The target was 2,3-bisphosphoglycerate-dependent phosphoglycerate mutase from Nitrosococcus oceani.

Target sequence: MILLRHGESVWNLENRFTGWTDVDLSANGVEEARLAGKILKNEGYQFDKAYTSVLKRAIRTLWIVEEMMDLVWLPVEKRWELNERHYGNLQGLNKAEMAKQYGAELVHQWRRGYGIEPPPLDNSDPRHPRFDRRYAGLAPEALPASESLKKTLKRVIPCWKQHILPDIAAGKELIIVAHGNSLRALYKHLEGLSDQEVMELNIPTGIPLVFELDSAFRPTAHYYLADSEKSQVVIGDTAH

Starting minibinder sequence: QEVAKREYERDLPLDDDDIDNLAWRRALAVLRELAAAGSSIQVAEFTAEAANGWRIRLVLERLPDRPDAYRPRYRIRQ

Backbone model:
């Protein structure tokens, strides 16, 4: 099973909280997705189905990987449960400016804290998911105005158990393209990480993460794949 | 076990996500460079400090039986 965090988004590049705001890939994010697809092709991976979120940066990362692998025919299941953590009223705000205004510790707790929710959207806020037709089929109580990592995990785990795991049990080779926090939630579930351990976890953009599963669908190994080509080695100090 | 170490200290306006991505790419580059040179070193440690005072320590291991496969062994933040 392959997990892949989407390539850099425009708001990652601008250092802004993104969440459920449907921001696109940056030019560098497109190249990260192409490289991930090249790595997976060179490693000889085959897939039967893909899962992604309903946010374009994850969907487009998957599309680029599929194009690079000549797998554009793959069945794709787009799941709202795989969306990024909803950052509430912080969405669109500059992370460094918020750290300067509120202090680095509070902003860190909002971004990484297991049970901490950012300040919620008001129900009348036009950014609220209740006004977005992609979520029209969801019960009102499922629509977040903000999420902790804990609440994100509460929607990711049912998606794993009810949709993804049955496909694995049916013998399908899967790729899952999603987001930093939603993949951390899945990683925590698969590896049995504590709340503290998941707070310290980071999943890099554009580097494929492999999970090997036993006959009981429990992880027996996990590791990242890197480009094997010499032309990709950058030797030197780059602070980007 | 032998460990390649890199320390990167820079006054960056970046948050922990940017430093984490930098740490991953730097540790990975070191291990790939050493592997290409025929080194037996399988572990790299990268440390960095962001302008907001957050510290990143990534310990990355190259798997001996899976070429081009890498695993984080240890990370500390603060």
């Amino acid at each position: 099973m392959i997990l892949l965090r989407h390539g850099e988004s425009v708001w990652n590049l601008e250092n802004r909280f993104t969440g459920w705001t449907d921001v696109d890939l940056s030019a560098n994010g497109v190249e990260e997705a192409r490289l991930a697809g090249k790595i997976l092709k060179n490693e000889g991976y085959q897939f039967d189905k893909a899962y992604t979120s309903v946010l374009k940066r994850a969907i487009r990362t998957l599309w680029i990987v599929e194009e690079m692998m000549d797998l554009v025919w793959l069945p794709v299941e787009k799941r709202w449960e795989l969306n990024e953590r909803h950052y509430g009223n912080l969405q669109g705000l500059n992370k460094a400016e918020m750290a300067k205004q509120y202090g680095a510790e509070l902003v860190h707790q909002w971004r990484r804290g297991y049970g901490i929710e950012p300040p919620p959207l008001d129900n009348s806020d036009p950014r609220h998911p209740r006004f977005d037709r992609r979520y029209a089929g969801l019960a009102p109580e499922a629509l977040p105005a903000s999420e902790s990592l804990k609440k994100t995990l509460k929607r990711v785990i049912p998606c794993w158990k009810q949709h993804i795991l049955p496909d694995i049990a049916a013998g399908k080779e899967l790729i899952i393209v999603a987001h930093g926090n939603s993949l951390r939630a899945l990683y925590k579930h698969l590896e049995g990480l504590s709340d503290q351990e998941v707070m310290e976890l980071n999943i890099p953009t554009g580097i494929p993460l492999v999970f090997e599963l036993d006959s009981a669908f429990r992880p027996t190994a996990h590791y990242y794949l890197a480009d094997s080509e010499k032309s990709q080695v950058v030797i030197g100090d780059t602070a980007h | 076990q032998e460990v390649a170490k890199r320390e990167y200290e820079r006054d960056l306006p970046l948050d922990d996500d940017d430093i984490d991505n930098l740490a991953w790419r730097r540790a990975l580059a070191v291990l790939r460079e050493l592997a290409a040179a025929g080194s037996s070193i399988q572990v790299a440690e990268f440390t960095a400090e962001a302008a907001n005072g957050w510290r990143i320590r990534l310990v990355l291991e190259r798997l001996p039986d899976r070429p081009d496969a890498y695993r984080p062994r240890y990370r500390i933040r603060q």

Every structure and effect reported here rests on computational prediction rather than measurement.

Following D68N, the binder was predicted to bind more tightly than the starting design, which could not be placed reliably on the target. The binder's new loop residue, Asn68, hydrogen-bonded to target Glu43, formed a backbone-to-backbone hydrogen bond with Ala226 and lay against Ser228. An aspartate would probably be repelled by Glu43, whereas the similarly sized amide can donate a hydrogen bond to it. This mutant became the running best.

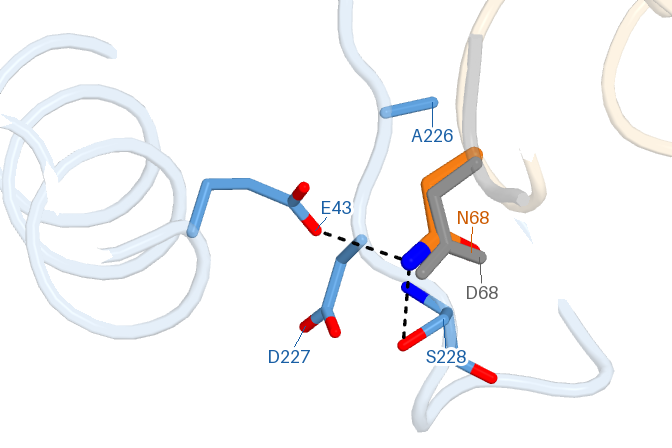
D68N with target Glu43, Ala226, Asp227 and Ser228, showing the old side chain in gray, the new one in orange and target residues in blue. Dashes in these pictures mark polar contacts in a single prediction; a bond that most other predictions lack is treated as absent in the text.

In terms of predicted binding, D17Y/I76K made the binder far inferior to the running best. Binder Asp17 had only grazed target Arg5, Arg111, Arg112 and Asn202, and binder Ile76 had scarcely reached target Glu200. The mutant had no dependable binding mode. Removing a negative charge near the arginines may have contributed, but neither substitution was tested alone. Both were discarded.

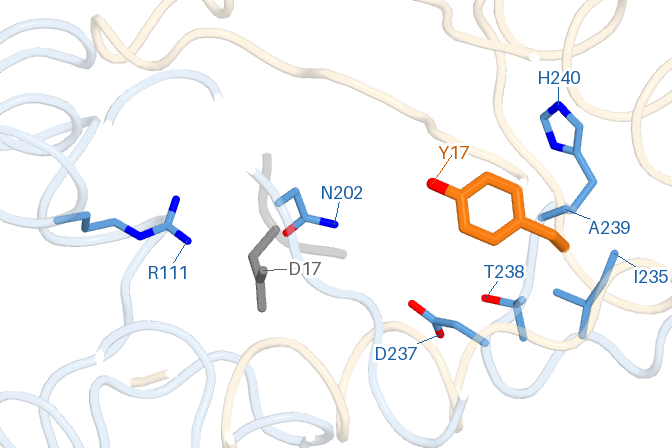
D17Y laid onto the earlier design's pose, with target residues including Arg111, Asn202 and Asp237.

On the prediction for N21S/R32D, binding was about the same, and the pair was not kept. In the binder's helix, Ser21 preserved the hydrogen bond from Asn21 to the backbone of target Thr205 and also touched Pro204, suggesting that either small polar side chain could serve. Binder Arg32 had rested on target Asp227 and hydrogen-bonded to its backbone, whereas Asp32 met target Ser228. The binder shifted, and its Asn68 packed against target Ala226 instead of Ser228.

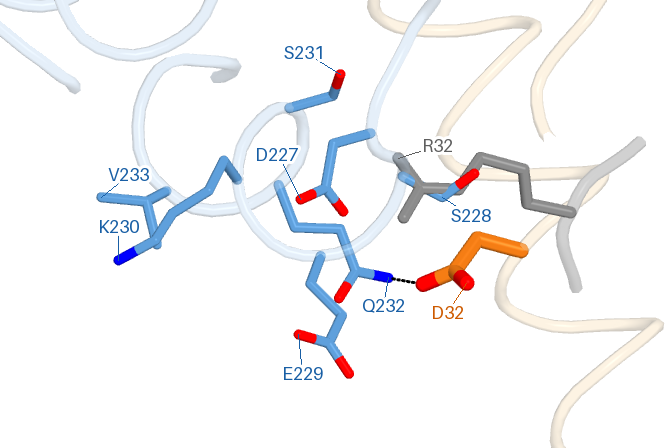
R32D with the target segment from Asp227 to Val233.

Computed binding for D20F was far better than that of the running best. Asp20, in the binder's helix, had contacted target Asn202, while Phe20 extended across Asn202, Ile203 and Pro204. The aromatic ring probably suited this partly nonpolar surface better than a carboxylate, which is costly to withdraw from water. As the binder repositioned, its Asn21 gained a hydrogen bond to target Thr205, and its Asn68 gained packing against target Ile39 and Glu43. D20F was carried forward with D68N.

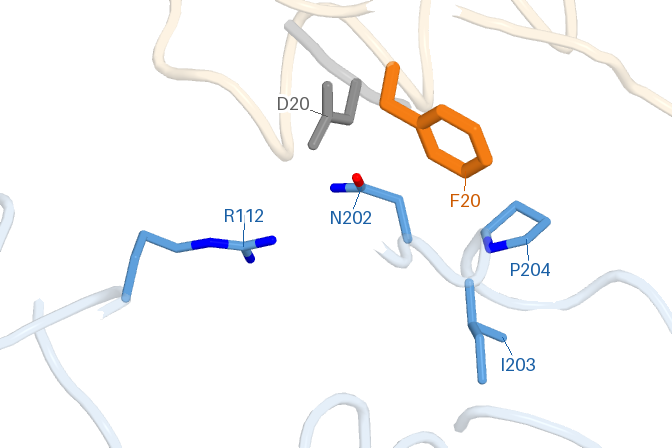
D20F with target Arg112, Asn202, Ile203 and Pro204.

Following L63Q, the binder was expected to hold the target about as tightly as the running best. Leu63, in a binder loop, had leaned on target Tyr223, while Gln63 found no lasting partner. That hydrophobic contact therefore seemed dispensable, although Leu63 was retained.

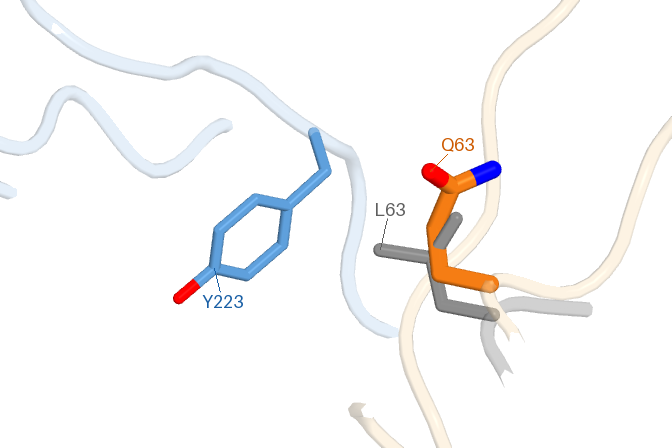
L63Q with target Tyr223.

For binding the target, R25K left the binder on par with the running best in the prediction. Like Arg25, binder Lys25 formed a salt bridge with target Glu32 and hydrogen bonds to Thr205, including its backbone. It also touched target Ile207. Either long, positively charged side chain apparently met the needs of this helix position, and Arg25 stayed.

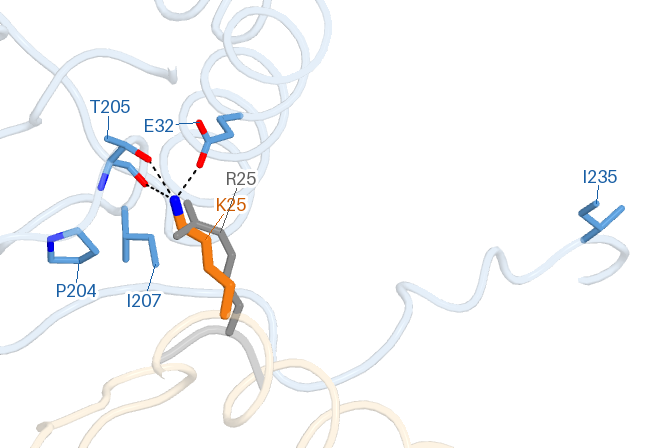
R25K with target Glu32, Pro204, Thr205, Ile207 and Ile235.

As modelled, R66Y made little difference to binding and was not adopted. Binder Arg66 had reached from its loop to form a salt bridge with target Glu212 and lie against Tyr223. Tyr66 made no persistent contact, while binder Asn68 gained packing against target Ala226. The salt bridge apparently added little, as is common for charge pairs that compete with water.

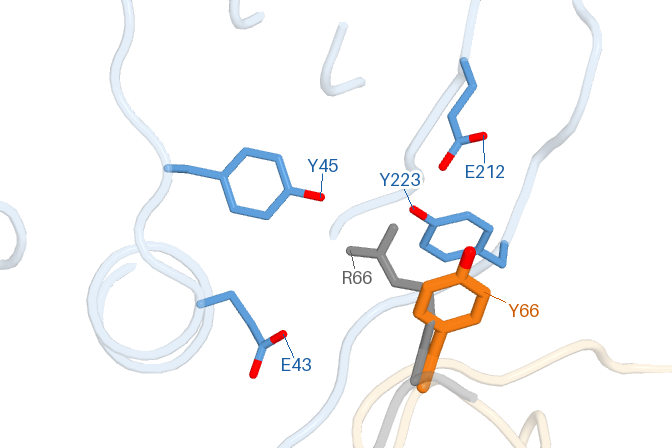
R66Y with target Glu43, Tyr45, Glu212 and Tyr223.

The predicted affinity of R10L/R32G was better than that of the running best. Binder Arg10 had formed a salt bridge with target Asp237, whereas Leu10 had no stable contact. Binder Arg32 had hydrogen-bonded to the backbone of target Asp227 and packed against Ser228 and Glu229, whereas Gly32 merely brushed Ser228. Elsewhere, binder Leu12, Arg25 and Leu28 gained packing against target Thr238, Ile207 and Ser228, respectively, and binder Trp54 lost touch with target His108. Removing the long arginines may have let other residues settle closer, but neither substitution could be credited individually. Both joined the running best.

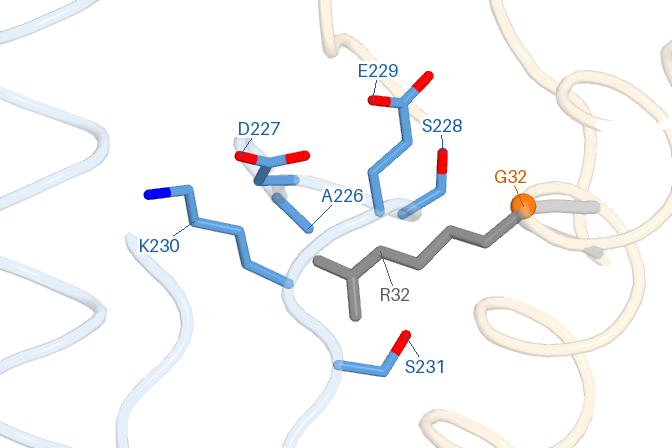
R32G with the target segment from Ala226 to Ser231.

Following D16Y/Y74N, the binder was predicted to bind less tightly. Binder Asp16 had formed salt bridges with target Arg111 and Arg112; Tyr16 packed against both and hydrogen-bonded to Arg112, but offered no charge. On a binder strand, Tyr74 had lain against target Asn202 and hydrogen-bonded to its backbone, while the shorter Asn74 hardly reached target Glu200 and Asn202. Binder Leu12, Asp15 and Trp24 also lost contacts with target Thr238, Asn15 and Ala226, respectively. The missing charge, the shorter reach or both may have been responsible, and the pair was dropped.

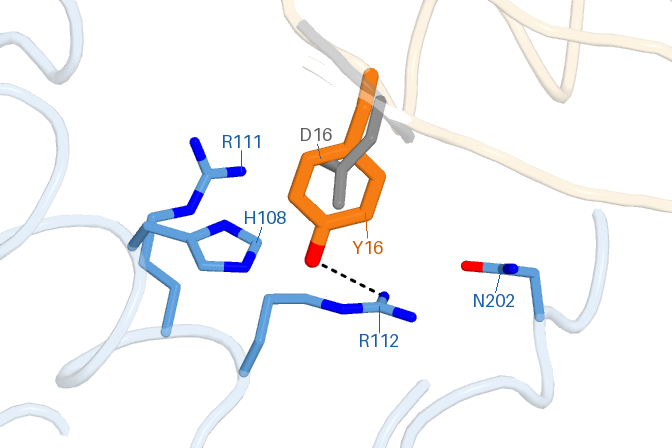
D16Y with target His108, Arg111, Arg112 and Asn202.

In computed binding, L12E/Y74R was far inferior to the running best and was set aside. Binder Leu12 had packed against target Asp237 and Thr238, and binder Tyr74 had engaged target Asn202, but the mutant could not be positioned with confidence. Glu12 may have been repelled by target Asp237, or Arg74 may have been a poor replacement for the phenol ring.

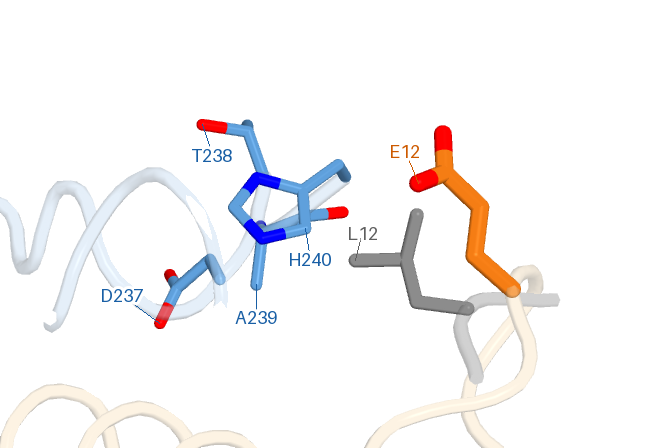
L12E laid onto the earlier design's pose, with target Asp237, Thr238, Ala239 and His240.

According to the prediction, D15Y left binding essentially unchanged. Asp15, in a binder loop, had hydrogen-bonded to target Asn15 and formed salt bridges with Lys95 and Arg111. The tyrosine instead rested against target Lys95 and Ala96, so new packing may have offset the lost polar interactions. The running best kept Asp15.

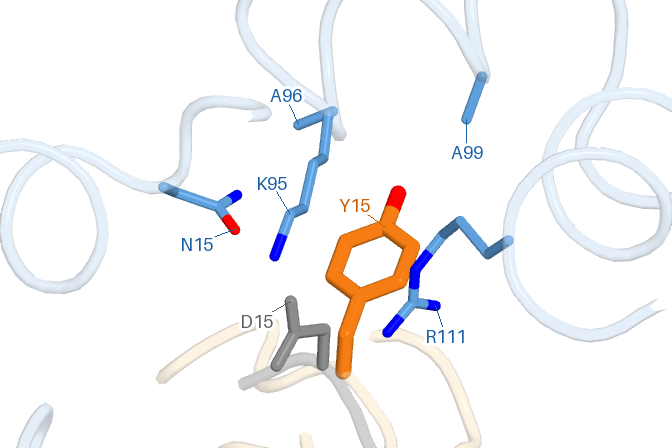
D15Y with target Asn15, Lys95, Ala96, Ala99 and Arg111.

Expected binding for W24F was roughly equal to that of the running best. In the binder's helix, Trp24 had covered target Pro204, Ile207, Tyr224 and Ala226, and Phe24 reached all but Ala226. Binder Trp54 regained target His108, while binder Leu28 and Arg71 lost packing against target Ser228 and Tyr223, respectively. A smaller aromatic ring seemed sufficient for this hydrophobic patch, but was not carried forward.

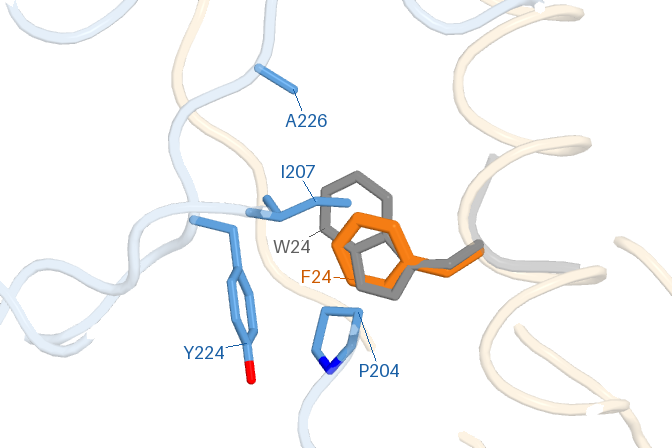
W24F with target Pro204, Ile207, Tyr224 and Ala226.

Following R66P, the binder was computed to bind far less tightly, and Arg66 was retained. Binder Pro66 lost the contacts with target Glu212 and Tyr223, but Tyr66 had done so without penalty. The likelier cause was that proline, with its restricted backbone, distorted the loop carrying Asn68. Consistent with this, the binder moved, and its Asp15, Arg25 and Asn68 lost contacts with target Asn15, Ile207 and Ile39, respectively. New contacts from binder Arg71 and Pro72 to target Glu43, and from binder Trp54 to target His108, apparently did not compensate.

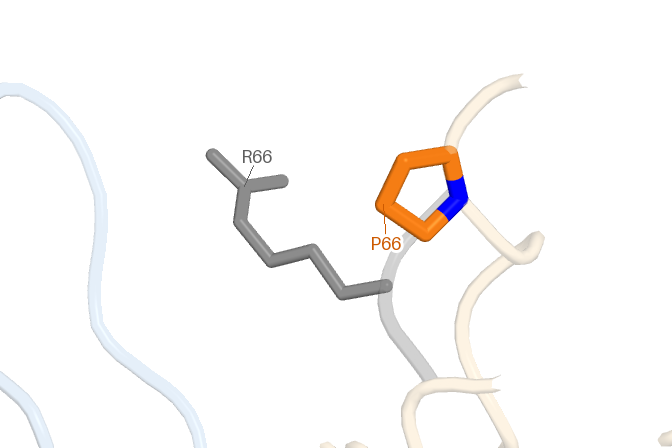
R66P, with the old binder laid onto the new pose and no target residue close enough to be drawn.

In terms of modelled binding, L28E made the binder inferior to the running best. Leu28, in the binder's helix, had sat against target Ala226 and Ser228, and the glutamate kept only Ala226. Binder Leu12 and Trp24 lost packing against target Thr238 and Ala226, respectively, and binder Arg26 lost its salt bridge with target Asp237. A carboxylate was probably ill suited to packing against alanine, and the substitution was rejected.

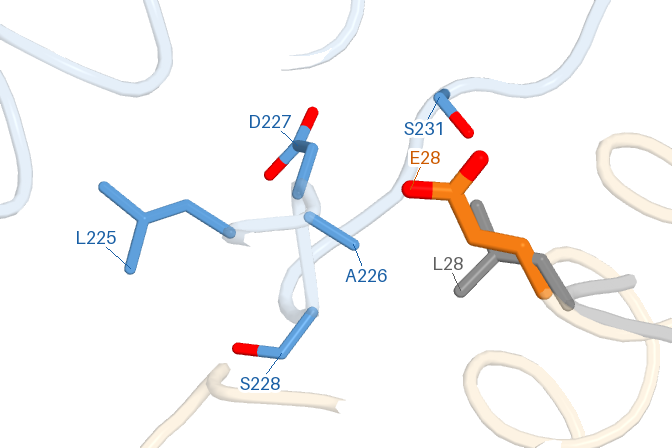
L28E with target Leu225, Ala226, Asp227, Ser228 and Ser231.

On the prediction for W24V/Y74H, binding was far weaker, and neither substitution was kept. No reliable arrangement emerged to replace the one in which binder Trp24 covered the target's hydrophobic patch and binder Tyr74 met target Asn202. Valine may have been too small for a surface that phenylalanine could still cover, and it is also less favorable in helices. Histidine may likewise have fallen short of the backbone reached by the tyrosine hydroxyl. These effects could not be separated.

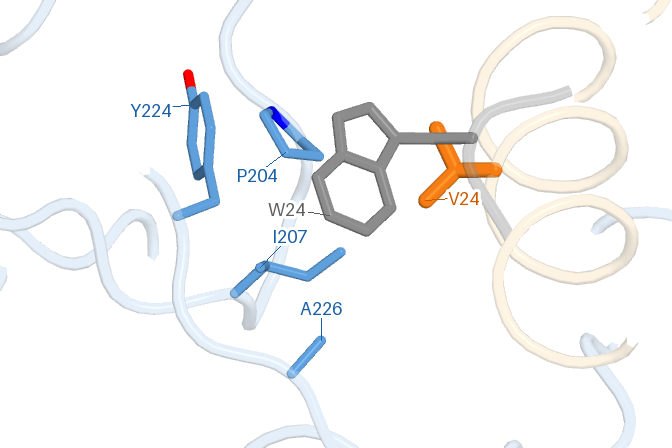
W24V laid onto the earlier design's pose, with target Pro204, Ile207, Tyr224 and Ala226.

The best design overall carried R10L/D20F/R32G/D68N. It had a confidently modelled interface and was predicted to bind far better than the starting design.

Final sequence: QEVAKREYELDLPLDDDDIFNLAWRRALAVLGELAAAGSSIQVAEFTAEAANGWRIRLVLERLPDRPNAYRPRYRIRQ

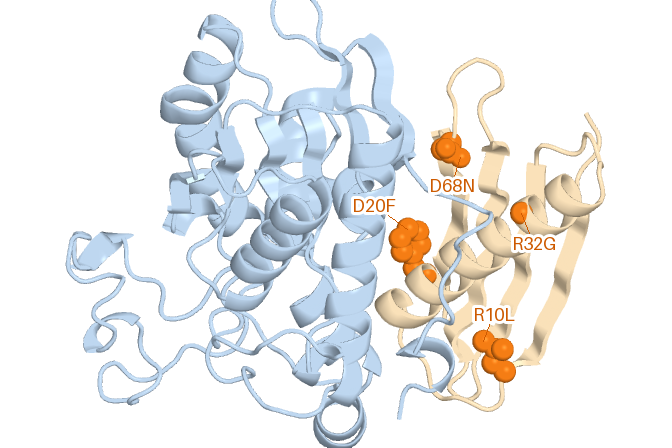
The whole final complex, with the target in pale blue, the binder in pale orange and the side chains that differ from the start as orange spheres.

Against this target, the predictions favored a binder helix with aromatic side chains at positions 20 and 24: phenylalanine over target Asn202 to Pro204, and tryptophan or phenylalanine over target Pro204, Ile207 and Tyr224. Alongside these, they supported a small hydrogen-bonding residue at 21 for target Thr205, arginine or lysine at 25 for target Glu32, and leucine at 28 for target Ala226 and Ser228. Binder Asp16 and Asp17 complemented the target's arginines, and Leu10 with Gly32 was preferred to arginines at those positions, although none of these four was varied alone.

In the binder's loop and adjoining strand, the predictions favored neutral Asn68 beside target Glu43, with binder Tyr70 pairing its backbone with target Tyr224 and binder Tyr74 reaching target Asn202. Positions 15, 63 and 66 each tolerated a replacement. The predictions argued against acidic side chains at 20, 28 and 68, and against proline at 66. They also suggested leaving Tyr74 in place, since every mutant lacking it fared worse, though always with a second substitution present.